# A minibinder against a bacterial protein-tyrosine-phosphatase

The starting design is a helical minibinder of 64 residues that lays its first two helices against a protein-tyrosine-phosphatase from Pseudomonadota. Every structure and substitution effect described here is computed, not measured.

Target sequence: MIHEVRPNLWIGSLQGASEALQKPHSSFTHAVSCIEICPRLRQGIVQLHIPVSDNPDESLLAHFQTVCEFINQAHQKQGKVIVHCEQGISRSAALIAAHLIQHEDMNVKQALLAVYSAKPAAKVNPWFVRDLVDWHQHHVLNS

Starting binder sequence: MPRLSDDAEARFVDVLVELRGEAEDFERDVDLYRRATGDERLYRRLKAAHRRFLARRRLERLAA

Folding the sequences together gives this model.
Amino acid sequence: MIHEVRPNLWIGSLQGASEALQKPHSSFTHAVSCIEICPRLRQGIVQLHIPVSDNPDESLLAHFQTVCEFINQAHQKQGKVIVHCEQGISRSAALIAAHLIQHEDMNVKQALLAVYSAKPAAKVNPWFVRDLVDWHQHHVLNS
Amino acid sequence: MPRLSDDAEARFVDVLVELRGEAEDFERDVDLYRRATGDERLYRRLKAAHRRFLARRRLERLAA
């Protein structure tokens, strides 16, 4: 249950990410874990933990810059990144969309459609869509 | 939770309705968001935009 959104940038559930990282000869080098409790993943993986629940009173906005920097730095080293949450539906999709907004200069609709094209089951909840709108506006003002 | 600026609110409403407006769980998710934020004005704006979206989609299907 993992899907490639861009070269070396994957979306997944916790189970999908865990299975992919545990395989012998796994080429994954980095993981973003957006989940309440930091999961134990493969030893030697470079892991960024984003302790955010999927609730309407939660926000990812304060974490978008850190996640974008983490992905960019991984790719500068030719790394392969998995971004996951529990179900791989909302939180991880929002984080990847935020990266596409900054890195590819996309608007929110474009970024979400790119993620949904790779993972049709993805569905970003309204509270995280709000965060992406704020993120894009911040990006436009700082460009 | 801080209220969106008027411009950001309009973009939020447009994106959410365009991408989620035909999903069966749209109204449930918007209601959850209303309850968490207490933002009744945004909620009414989302519902009004959603009704217009659904009406437009019906007309487009009839015209096709």

The binder's first helix sets Phe12, Val15, Leu16 and Leu19 against a largely nonpolar target surface that includes Val108, Leu112, Pro126 and Val129. Its second helix covers target Pro126, Trp127 and Pro56, and its N-terminal loop rests on target Arg130. Binder Glu18 and Asp25 form salt bridges with target Lys109 and Lys123, respectively.

Each variant is compared with the baseline, the best design so far.

## The binder's loops and helices

Binder Arg3 grazes target Arg130, while Asp25, in the loop after the first helix, pairs with target Lys123. What does R3Q/D25S do?

Result: A large predicted loss, with no reliable pose from which to read contacts. Removing the salt bridge may contribute, but the two substitutions cannot be separated here.

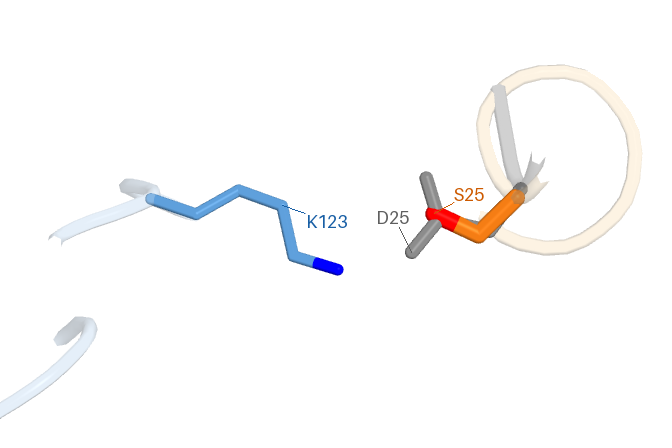
D25S near target Lys123, with the variant overlaid on the earlier pose (old side chain gray, new one orange, target residues blue). Dashes in these pictures mark polar contacts in a single prediction; the discussion ignores those that don't recur across predictions.

Val13 and Asp14, in the binder's first helix, make no consistent target contact. How does V13I/D14E fare?

Result: Predicted affinity rises, and this becomes the baseline. Neither new residue engages the target, so the contacts do not explain the gain.

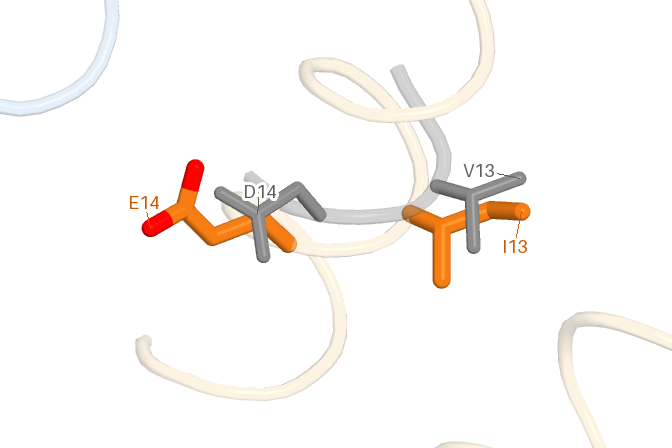
V13I/D14E, with no target residue close enough to draw.

Binder Phe12 rests against target Pro126, Val129 and Arg130, and Asp29 in the second helix touches Pro126. What follows from F12Y/D29E?

Result: The pair is predicted to be deleterious. Tyr12 adds a hydrogen bond to the target's Pro126 backbone and reaches Val133, and Glu29 pairs with Lys123, but binder Val15 loses target Val129. The larger side chains may disturb neighboring packing.

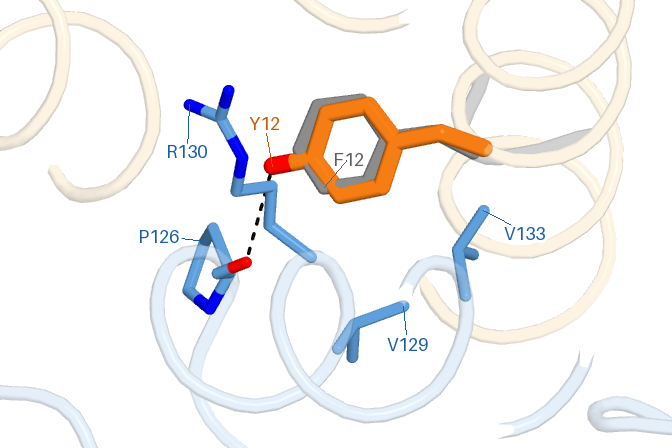
F12Y beside target Pro126, Val129, Arg130 and Val133.

Binder Val15 nestles against target Val108, Lys109 and Val129. What happens with V15A?

Result: Predicted affinity falls sharply. Ala15 only brushes the two target valines, suggesting that this spot needs valine's nonpolar bulk.

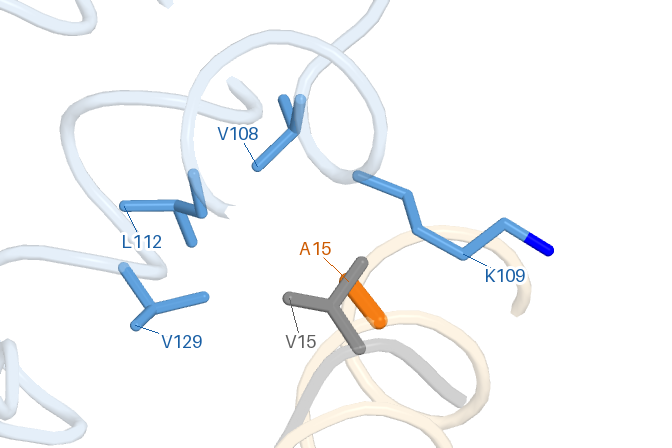
V15A among target Val108, Lys109, Leu112 and Val129.

His50, in the binder's third helix, has no lasting contact with the target. Does H50R matter?

Result: It brings a predicted gain and is carried forward. Arg50 also stays clear of the target, and binder Val15 and Leu16 lose touch with target Val129, so the contacts offer no explanation.

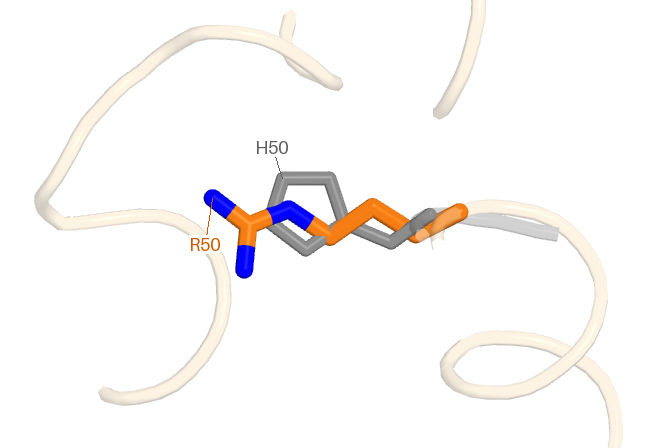
H50R, with no target residue near enough to show.

## Around target Lys123

Binder Arg20, late in the first helix, lies against target Lys123 despite their like charges. How does R20K compare?

Result: The variant is a poorer predicted binder. Lys20 hydrogen-bonds to the target's Val124 backbone but leaves Lys123, and binder Tyr33 loses target Pro126. Since the charge is unchanged, arginine's length and shape may be what suit this edge.

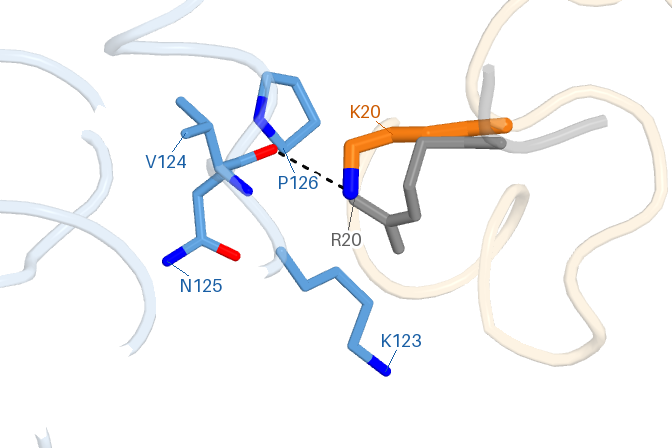
R20K beside target Lys123, Val124, Asn125 and Pro126.

Binder Asp25 still holds its salt bridge to target Lys123. What does D25L do on its own?

Result: Predicted affinity falls. Leu25 scarcely reaches the lysine, although binder Arg20 regains a hydrogen bond to the target's Val124 backbone. Both replacements of Asp25 remove its charge, so an acid is probably useful among these basic residues.

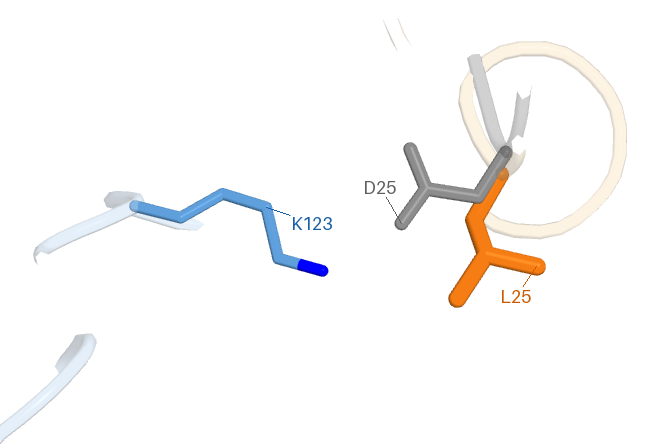
D25L next to target Lys123.

## The target face from Val108 to Gln137

Arg11, in the binder's first helix, touches target Val133. What is the effect of R11E?

Result: The substitution is predicted to be beneficial and joins the baseline. Glu11 hydrogen-bonds to the target's Val108 backbone, His136 and Gln137, and lies against Val108, Val133 and His136. Binder Ala8 now meets target Gln137, and Val15 recovers Lys109 and Val129. A carboxylate can accept hydrogen bonds where arginine mainly donates them, which probably suits this site and helps seat the helix.

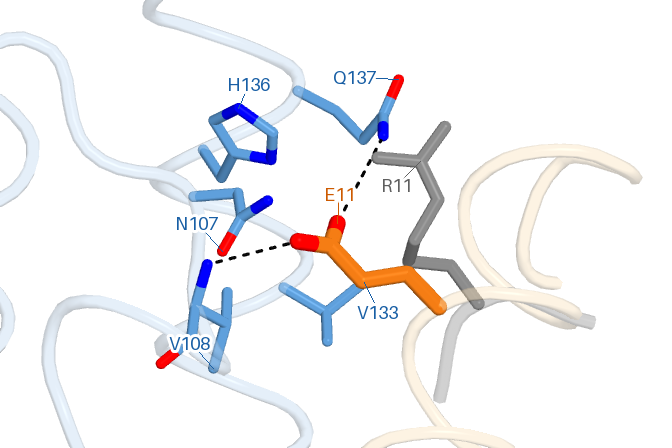
R11E with target Asn107, Val108, Val133, His136 and Gln137.

Leu4, in the binder's N-terminal loop, leans on target Arg130, while Arg20 contacts target Lys123 and the Val124 backbone. How does L4G/R20Y fare?

Result: A predicted loss. Tyr20 lies on target Lys123 and Pro126 without the backbone hydrogen bond, and binder Met1, Pro2 and Gly4 all let go of target Arg130. Glycine may loosen the loop, though either substitution could be responsible.

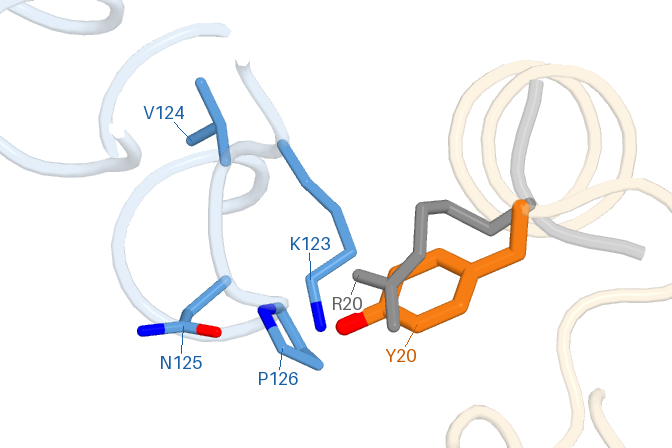
R20Y beside target Lys123, Val124, Asn125 and Pro126.

Binder Glu11 bonds to target Val108, His136 and Gln137, and its neighbor Phe12 covers Val129, Arg130 and Val133. What comes of E11G/F12W?

Result: This is a much poorer predicted binder. Trp12 keeps the phenylalanine's contacts and adds a hydrogen bond to the target's Pro126 backbone, but Gly11 has no stable contact. Losing the glutamate's bonds and placing glycine in a helix are plausible causes, though the bulky tryptophan may share the blame.

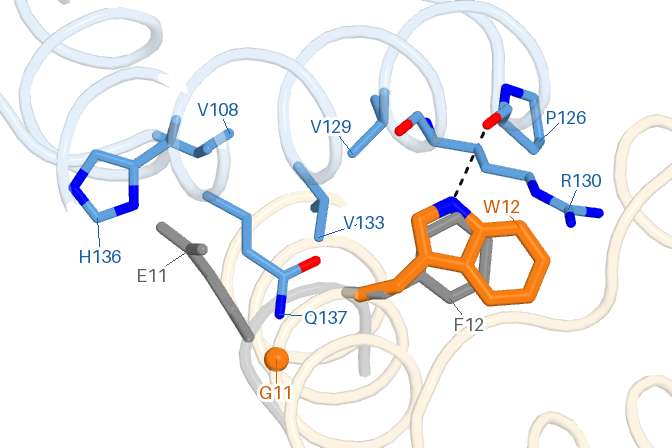
E11G/F12W facing target Val108, Pro126, Val129, Arg130, Val133, His136 and Gln137.

## The Pro126 and Trp127 patch and its surroundings

Binder Asp29 sits against target Pro126. What does D29W do there?

Result: It is predicted to be deleterious. Trp29 spreads over target Lys123, Asn125 and Pro126, while binder Arg20 loses its hydrogen bond to target Val124. As with the earlier glutamate, a larger side chain may crowd this corner.

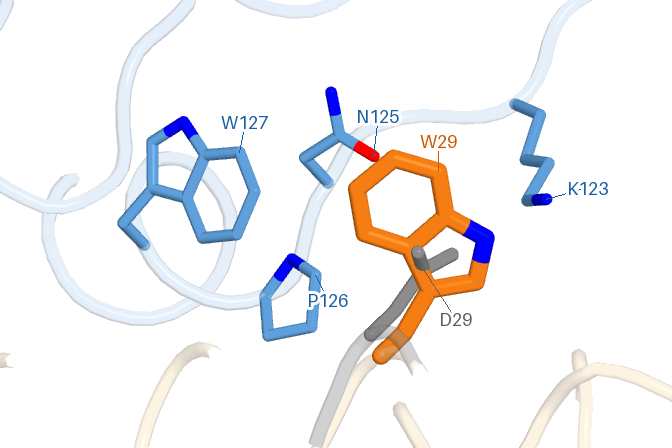
D29W near target Lys123, Asn125, Pro126 and Trp127.

Binder Arg3 makes only glancing contact with target Arg130. How does R3V compare?

Result: Predicted affinity is essentially unchanged, and the baseline stays. Val3 has no regular target contact, so this position seems to contribute little. That casts some suspicion on D25S in the first variant, although glutamine was never tested alone.

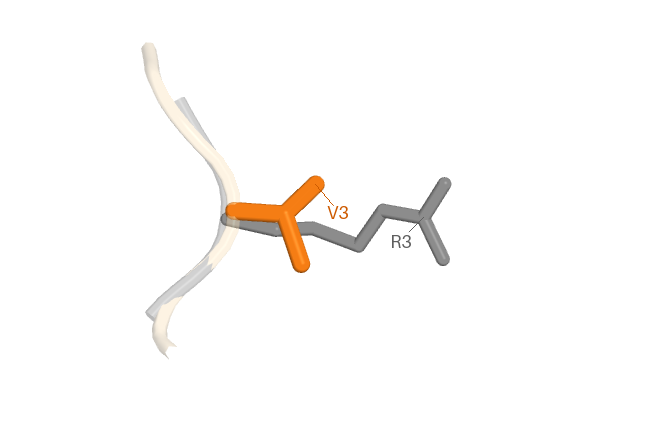
R3V, with no target residue within drawing range.

Leu32, in the binder's second helix, rests on target Trp127. What happens with L32A?

Result: The substitution is predicted to be neutral and is not kept. Ala32 just skims target Pro56 and Trp127, suggesting that leucine's contact adds little.

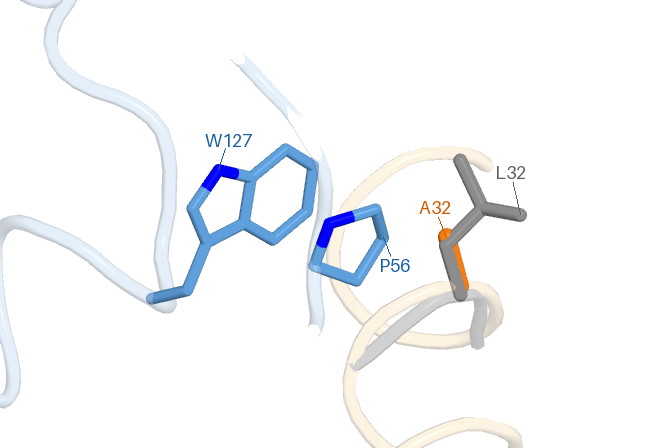
L32A beside target Pro56 and Trp127.

Binder Val15 again fits against target Val108, Lys109 and Val129. What is the effect of V15Q?

Result: A large predicted loss. Gln15 touches target Val108 and hydrogen-bonds to the Lys109 backbone, but loses Val129, and binder Glu11 is parted from Val108. Together with the alanine variant, this points to a site that needs a snug, nonpolar side chain.

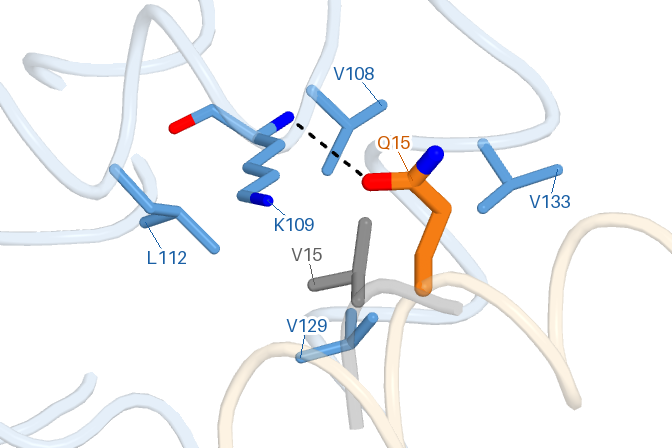
V15Q among target Val108, Lys109, Leu112, Val129 and Val133.

Binder Phe12 lies across target Val129, Arg130 and Val133. How does F12M fare?

Result: Predicted affinity holds about level, so phenylalanine stays. Met12 touches target Pro126, Arg130 and Val133, and binder Leu4 also reaches Val133. A flexible nonpolar chain can apparently stand in for the ring.

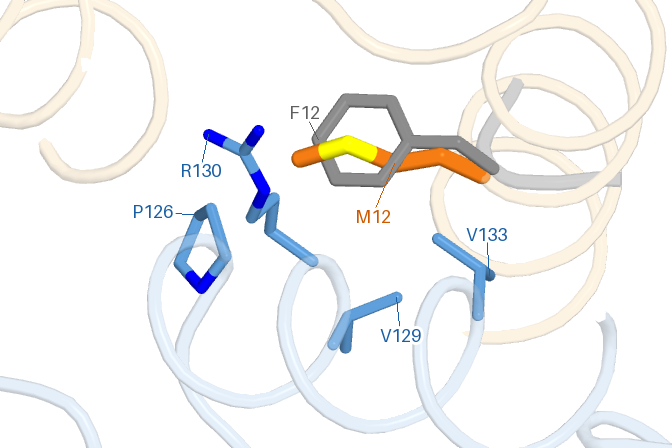
F12M against target Pro126, Val129, Arg130 and Val133.

Binder Leu32 contacts target Trp127. What does L32F do?

Result: Predicted affinity drops. Phe32 touches both Pro56 and Trp127 of the target, and binder Asp29 trades target Pro126 for a salt bridge to Lys123. Binder Phe12 loses target Val133, and Arg20 loses its bond to Val124. Since alanine is tolerated, the ring may be too large, nudging the helices out of place.

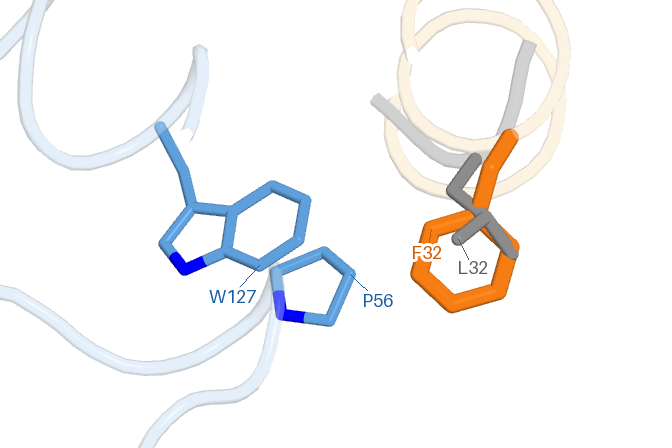
L32F beside target Pro56 and Trp127.

## What this target wants

The best design carries R11E/V13I/D14E/H50R and is a far better predicted binder than the start, with a confidently modelled interface.

Final binder sequence: MPRLSDDAEAEFIEVLVELRGEAEDFERDVDLYRRATGDERLYRRLKAARRRFLARRRLERLAA

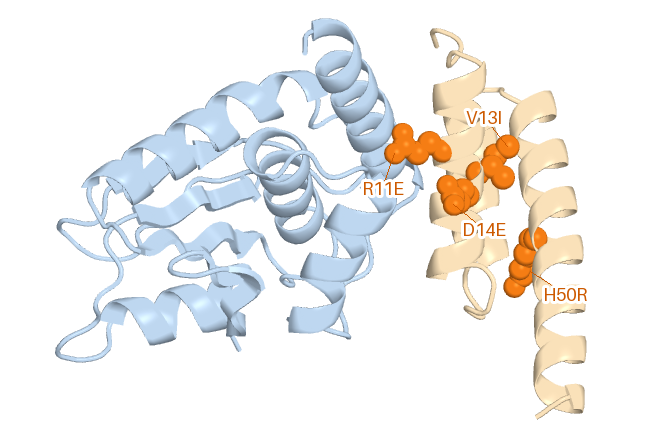
The final complex, with the target pale blue, the binder pale orange and the side chains that differ from the start as orange spheres.

The predictions favor an interface built on the binder's first helix. Position 15 wants a compact nonpolar side chain such as valine against target Val108 and Val129, and position 12 takes phenylalanine or methionine. Position 11 favors glutamate, bonding to the target's Val108 backbone, His136 and Gln137. Binder Leu16, Glu18, Leu19 and Tyr33 also line the interface but were never varied.

Near target Lys123, the predictions favor keeping binder Asp25 and Arg20, and on Pro126 the small Asp29. Binder position 3 tolerates valine and position 32 alanine. The gains from V13I/D14E and H50R are worth keeping, though contacts do not explain them.

The changes to avoid are shrinking Val15 or making it polar, removing the acid at 25, and putting large rings at 29 or 32. Glycine at 4 or 11 and tyrosine or tryptophan at 12 are also suspect, though they were tested only alongside other substitutions. An added contact often comes with a predicted loss when neighboring contacts give way.